Researcher: An arginine on a strand of this DC1 domain-containing protein from Musaceae faces a designed nanobody. I want to know what suits that residue and its neighbours.

The target sequence is: MTRIRHFTHPNCVLTLTCQQSFICNGCGVAGYGNSYRCNRCDFDLHESCAKCPQSISCSMHCHSLTLTQSGGCRTCSVCCQTTSQLVYQCGPCGFVAHPLCVQGRRC

The starting nanobody is: QWQLVESGGGLVQAGGSLRLSCTASGFTFSNLTMGWYRQTAGNEREWVAFIDSFGRVLYADSVKGRFTISRDNAKNTVYLQMNSLKPEDTAVYYCATDRIMGVISVDNPDYWGQGTPVTVSS

Folding the sequences together gives this model.
Amino acid sequence: MTRIRHFTHPNCVLTLTCQQSFICNGCGVAGYGNSYRCNRCDFDLHESCAKCPQSISCSMHCHSLTLTQSGGCRTCSVCCQTTSQLVYQCGPCGFVAHPLCVQGRRC
Amino acid sequence: QWQLVESGGGLVQAGGSLRLSCTASGFTFSNLTMGWYRQTAGNEREWVAFIDSFGRVLYADSVKGRFTISRDNAKNTVYLQMNSLKPEDTAVYYCATDRIMGVISVDNPDYWGQGTPVTVSS
Repeated sequence: MTRIRHFTHPNCVLTLTCQQSFICNGCGVAGYGNSYRCNRCDFDLHESCAKCPQSISCSMHCHSLTLTQSGGCRTCSVCCQTTSQLVYQCGPCGFVAHPLCVQGRRC
Repeated sequence: QWQLVESGGGLVQAGGSLRLSCTASGFTFSNLTMGWYRQTAGNEREWVAFIDSFGRVLYADSVKGRFTISRDNAKNTVYLQMNSLKPEDTAVYYCATDRIMGVISVDNPDYWGQGTPVTVSS
């Protein structure tokens, strides 16, 4: 999947691009190597943030978590740091997490 | 089971207009990013237009200003209004999507309709 259109950056096609370093515009965390990038807008996503499944289960919360585009700052229930526009959340429970805090783990 | 069905293709003279429709069934349409693609004989399918779940649009340079993509979530339908048609627009037109919320693989989405032929005569 070399080129994508992602809902976090609807104005451009993002192209898989190798970089030394970047800041992910989805989760707000630094990345290294490949990003889905729009050069015109200077917009980057981690590969993992770009390919987030809509729903996951993880050991840190007993309910399914749903990928959501957050409009505001929330506090991650895993690392206690501020979230960005991509979060996994359980709406009824108020559990919120960075994609990287729950993704790639055995959940 | 889900399905994508295109309609509205046909024969039209250059300068004319057509409106294509694609009806989706079998999943939550309002969460999908929908794309229109076209394929000329002997070539790969190329993207034409995208519309995300919020109604935000993106066009290929070759159709910008002439084509308009829109969606009606109540009818599970995406549209392509094609104006000022040129013979170069002759192709089979496809709608496509991925089942990933708000994301589409530009070059090779997983789910395709069967296509609707459009012929623009000079």

Modeller: Every structure and binding effect here is a computed prediction, not a measurement. Numbering runs sequentially along each chain and follows no antibody scheme.

That arginine is the target's R5, and the binder's CDR2 meets it with F50, L58 and a salt bridge from D52. CDR3 lies alongside the same strand, its G102, I104 and V106 making backbone hydrogen bonds to the target's F7, R5 and R3, respectively. Each step is compared with the working design, the best so far, and mutations carry forward only when they improve on it.

Researcher: What do I100S and V106L do together in CDR3?

Modeller: They are expected to hurt. Beforehand, I100 grazes the target's C52, while V106 nestles against its R3, I4 and V13. The variant cannot be placed reliably. Leucine may fit valine's space poorly, but either mutation could be responsible.

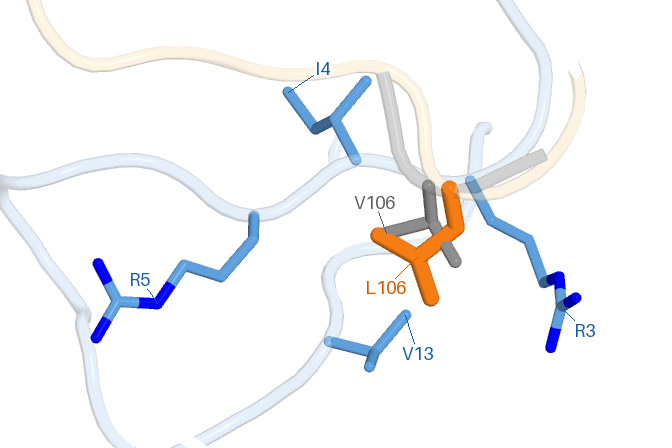
V106L beside target R3, I4 and V13, with the old side chain gray, the new one orange and target residues blue. In every panel, a dashed line is a polar contact in that particular model; only those that persist from model to model count as bonds in the text.

Researcher: And G102Q, in the same loop?

Modeller: That is also expected to hurt. Glycine bonds to the target's F7 backbone, and the glutamine variant's position is uncertain. Such a close approach may depend on glycine's flexibility or lack of a side chain.

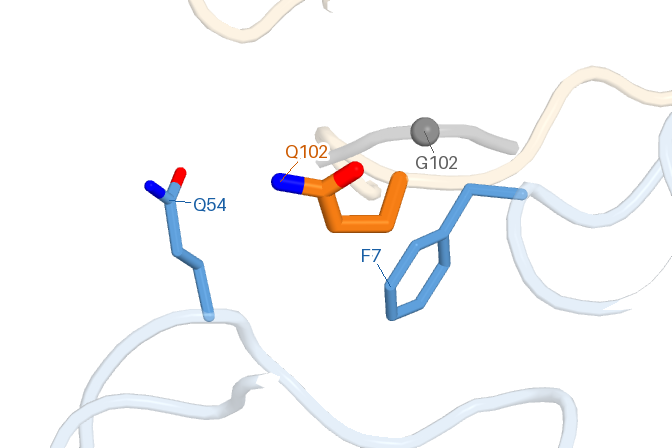
G102Q with target F7 and Q54.

Researcher: How about R56K in CDR2 with V103P in CDR3?

Modeller: The pair is expected to hurt. R56 hydrogen-bonds with the target's R5 and F7 and rests on its P10, while V103 lies against its I4 and H6. The new contacts are unresolved. Lysine has fewer hydrogen-bonding options and proline could distort the backbone pairing, but their effects are not separated.

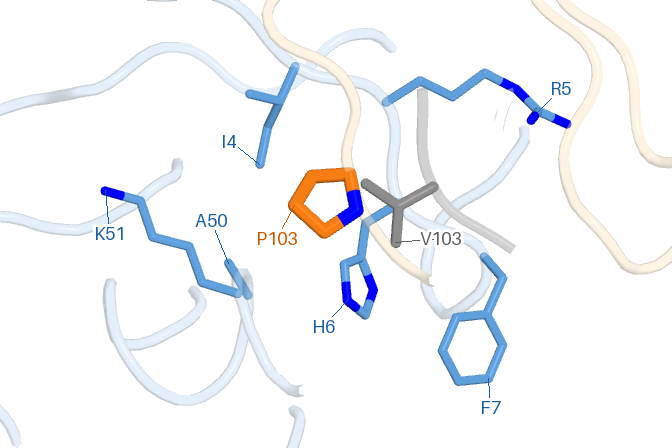
V103P near target I4, R5 and H6.

Researcher: What happens with N31D in CDR1 and F50K in CDR2?

Modeller: This step is expected to hurt. N31 only brushes the target's Q54, whereas F50 leans on its R5. No dependable arrangement emerges for the variant. Lysine could repel that arginine, although N31D may contribute too.

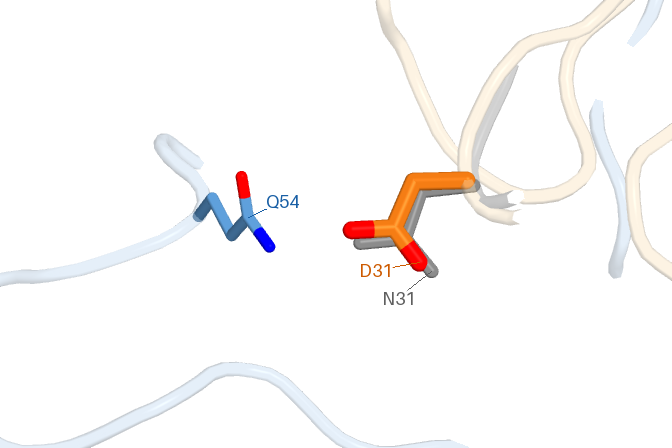
N31D near target Q54, with the variant laid onto the earlier design's pose.

Researcher: Suppose R56K comes with D107G in CDR3?

Modeller: Expect that to hurt as well. Besides changing R56, it removes the carboxylate that forms a salt bridge with the target's R3. Losing that attraction is a plausible cost, but the variant's placement is unclear and neither mutation is isolated.

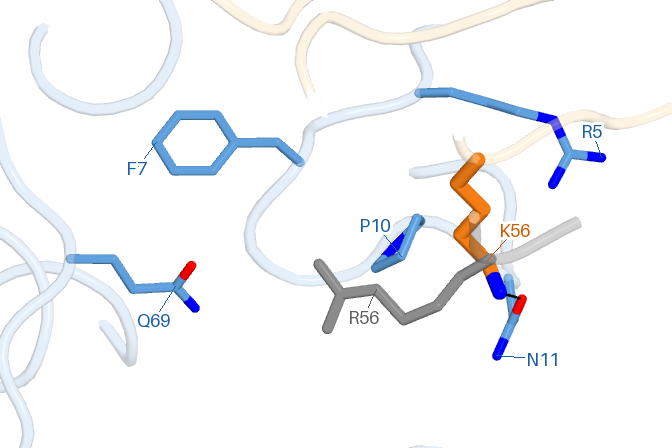
R56K with target R5, F7 and P10.

Researcher: What about V57Y in CDR2?

Modeller: It is expected to make little difference, so the start remains the working design. Valine and tyrosine both merely skim the target's R5 and P10. The binder's L58 loses contact with R5, at no evident cost.

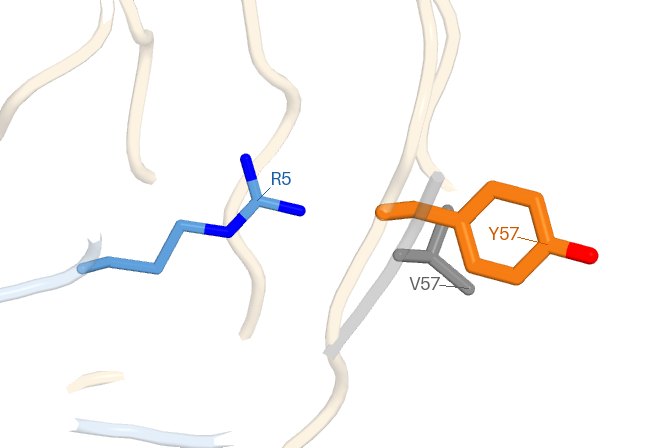
V57Y beside target R5.

Researcher: And F50D by itself?

Modeller: It is expected to help, and joins the working design. Phenylalanine lies against the target's R5; aspartate keeps that contact and adds a salt bridge. The binder's I104 also settles against R5, while its R56 loses a backbone hydrogen bond there. Pairing the arginine's positive charge with a negative one probably explains the gain.

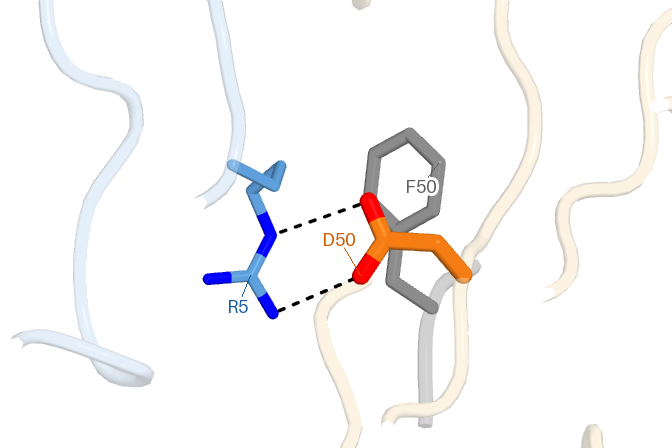
F50D beside target R5.

Researcher: From there, what does V57T do?

Modeller: No real change is expected, and valine stays. Threonine is similar in shape but polar, and likewise hardly reaches the target's R5 and P10. This position seems peripheral.

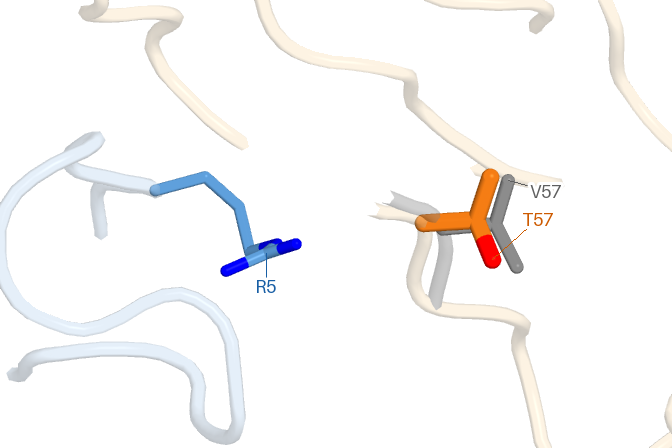
V57T near target R5.

Researcher: What about L58I, next door?

Modeller: That mutation is expected to hurt. Leucine touches the target's R5 and C12, while isoleucine retains only R5, and the binder's I104 loses its R5 contact. Branching closer to the backbone may sacrifice packing without supplying anything in return.

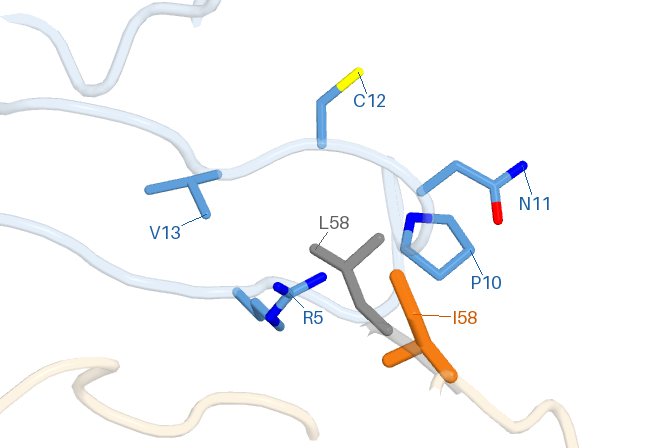
L58I with target R5, P10 and C12.

Researcher: How does D50G fare?

Modeller: It is expected to hurt badly. Glycine has no side chain to lie against the target's R5 or form the salt bridge, and the variant has no trustworthy placement. That supports a role for the acid at this position.

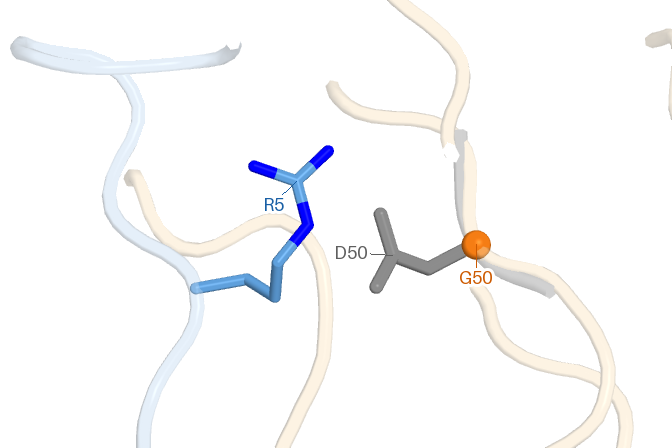
D50G near target R5, with the variant laid onto the earlier design's pose.

Researcher: And S105Y with V106Y in CDR3?

Modeller: Together they are expected to hurt a great deal. S105 sits against the target's M1, and V106 pairs with its R3 backbone. Where the tyrosines would go is uncertain. Their bulk may crowd the paired strands, though neither can be blamed individually.

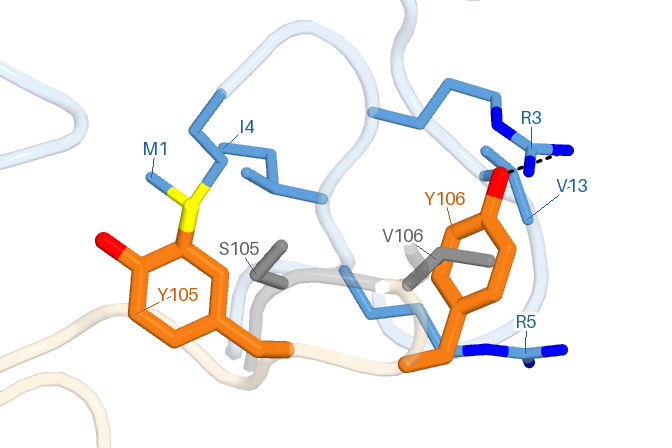
S105Y and V106Y with target M1, R3, I4 and V13.

Researcher: What comes of N31I with L58Y?

Modeller: This pair is expected to help, and both carry forward. I31 rests against the target's Q54, which asparagine only brushes. Y58 keeps the target's R5, trades its C12 for P10 and hydrogen-bonds to its N11. The binder's F54 gains contact with target F7, while I104 loses its packing against R5. Closer packing and the new hydrogen bond could both contribute, so the credit cannot be divided.

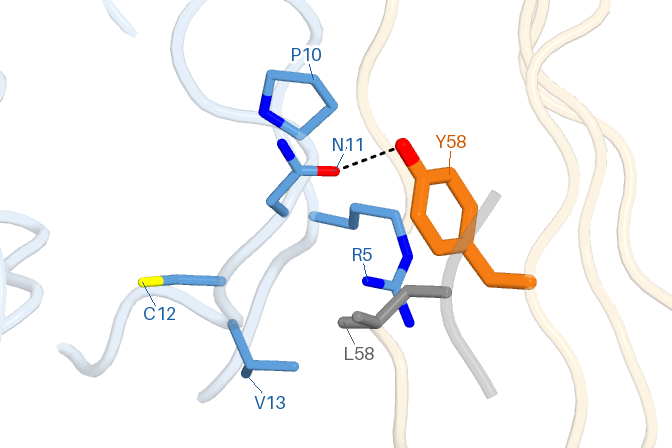
L58Y among target R5, P10, N11 and C12.

Researcher: What if the next mutation is I31L?

Modeller: It is expected to hurt severely. Both isomers contact the target's Q54, although the binder's D50 loses its packing against target R5. The contacts do not explain so large an effect.

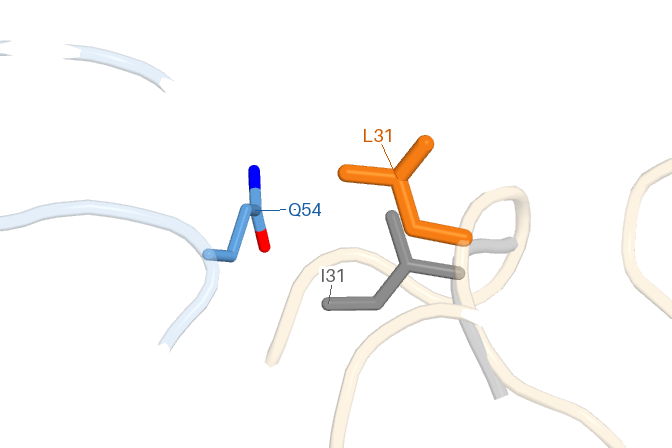
I31L beside target Q54.

Researcher: How about G102Y?

Modeller: Expect it to hurt greatly. A large ring replaces glycine where the binder's backbone bonds to the target's F7, and the variant cannot be positioned with confidence. As with glutamine, crowding or lost flexibility is a likely cause.

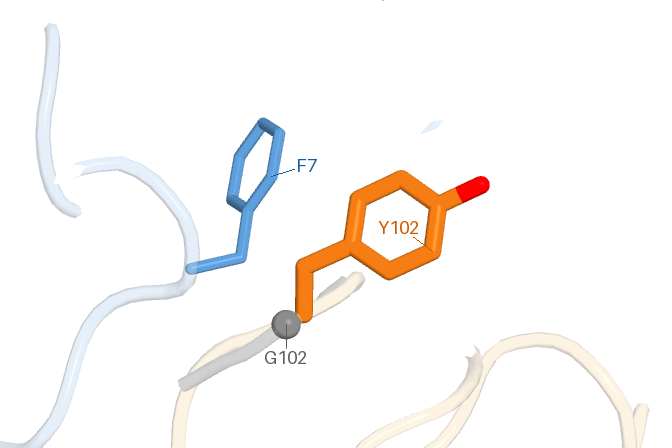
G102Y beside target F7.

Researcher: And D98E in CDR3?

Modeller: The expected effect is neutral, so D98 stays. Either acid lies against the target's M1, which apparently accommodates the extra length.

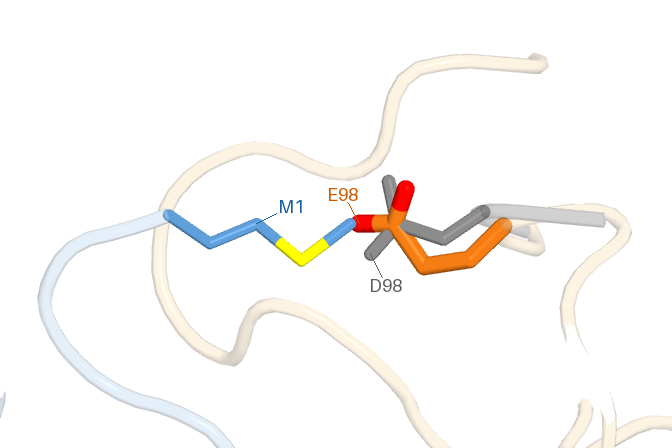
D98E beside target M1.

Researcher: What do I31Y and V103K do together?

Modeller: They are expected to hurt. Y31 still meets the target's Q54, and K103 keeps its I4 and H6 while reaching its K51. The binder's M101 gains target F7, and Y58 swaps packing against target P10 for a hydrogen bond to its backbone. Meanwhile, D50 loses its packing against R5, and R56 its bond to F7. Bringing two lysines together may be unfavourable, but I31Y could also account for the loss.

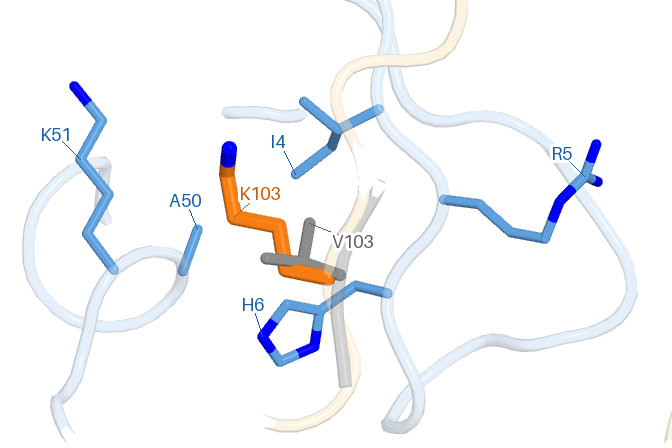
V103K with target I4, H6 and K51.

Researcher: What about G102D?

Modeller: This is expected to hurt considerably. Aspartate preserves the backbone bond to the target's F7 and even leans on that residue. However, the binder's F54 loses contact with F7, R56 loses its hydrogen bond there, and I100 parts from the target's K51. Making room for a side chain seems to disturb the surrounding interface.

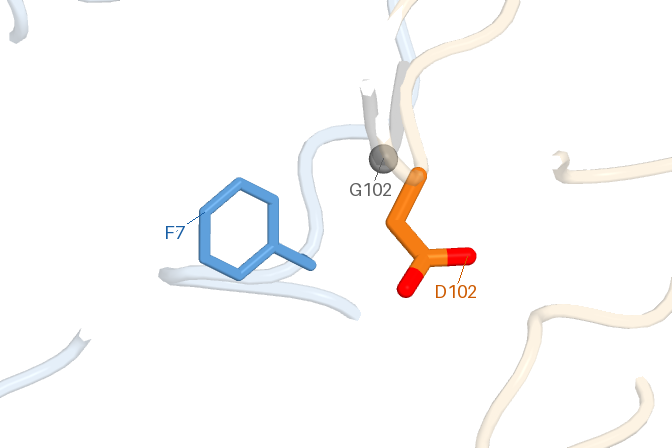
G102D beside target F7.

Researcher: And V103Y alone?

Modeller: It is expected to help, and enters the working design. Tyrosine keeps valine's contacts with the target's I4 and H6, extends to its helical A50 and K51, and hydrogen-bonds to its Y36. Elsewhere, the binder's Y58 exchanges packing against P10 for a bond to that backbone, R56 loses its bond to F7, and D98 leaves target M1. A ring that spans strand and helix and ends in a hydroxyl appears to outweigh those losses.

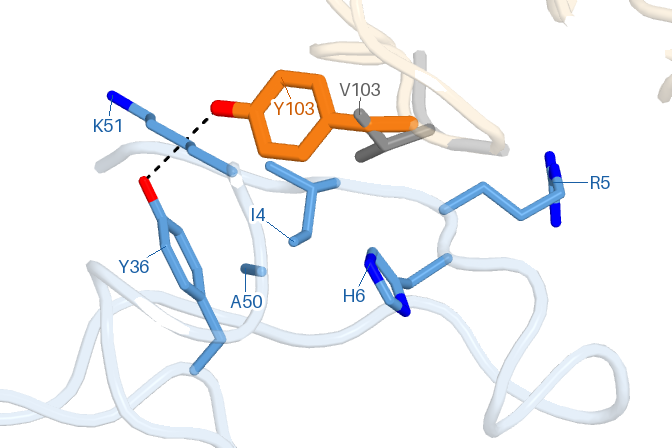
V103Y among target I4, H6, Y36, A50 and K51.

Researcher: What does M101T do in CDR3?

Modeller: It is expected to leave binding about the same, so M101 stays. Methionine touches the target's Q54 and L67; threonine keeps L67 and hydrogen-bonds to Q54. The binder's R56 regains its bond to F7, and Y58 its packing against P10, but these exchanges seem to balance out.

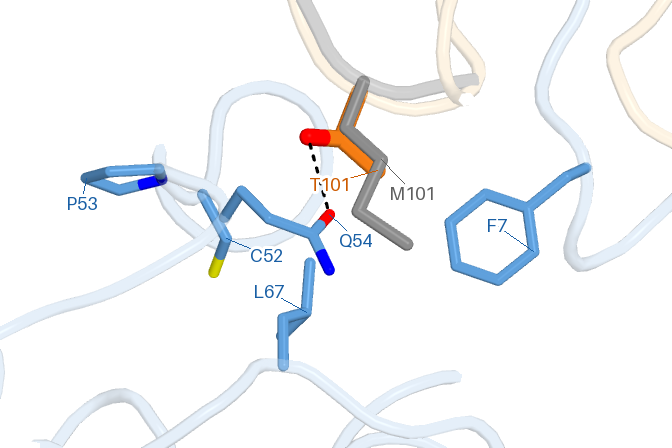
M101T with target Q54 and L67.

Researcher: Which design ranks highest overall?

Modeller: The one carrying N31I, F50D, L58Y and V103Y. Together they are expected to help greatly relative to the start, and the interface is predicted with confidence.

Its sequence is: QWQLVESGGGLVQAGGSLRLSCTASGFTFSILTMGWYRQTAGNEREWVADIDSFGRVYYADSVKGRFTISRDNAKNTVYLQMNSLKPEDTAVYYCATDRIMGYISVDNPDYWGQGTPVTVSS

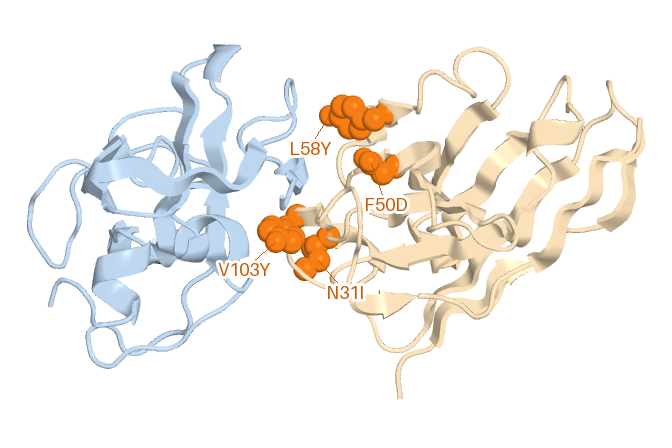
The whole final complex, with the target pale blue, the binder pale orange and side chains that differ from the start as orange spheres.

Researcher: So what does this target want from a binder?

Modeller: The predictions favor a CDR3 that pairs its backbone with the target's R3, R5 and F7, with glycine at binder position 102 and tyrosine at 103 reaching the target's helix and Y36. They also favor aspartate at binder position 50, facing R5. Isoleucine at 31 against the target's Q54 and tyrosine at 58 beside its P10 are favored as a pair. Compact V106 and acidic D107 appear suited to the target's R3, though that evidence comes only from combined mutations.

Binder positions 57, 98 and 101 tolerate the alternatives considered. The predictions argue against adding a side chain at 102, removing the acid at 50, or placing bulky rings at both 105 and 106. Even exchanging leucine and isoleucine at 31 or 58 is expected to hurt, so side-chain shape deserves as much care as charge.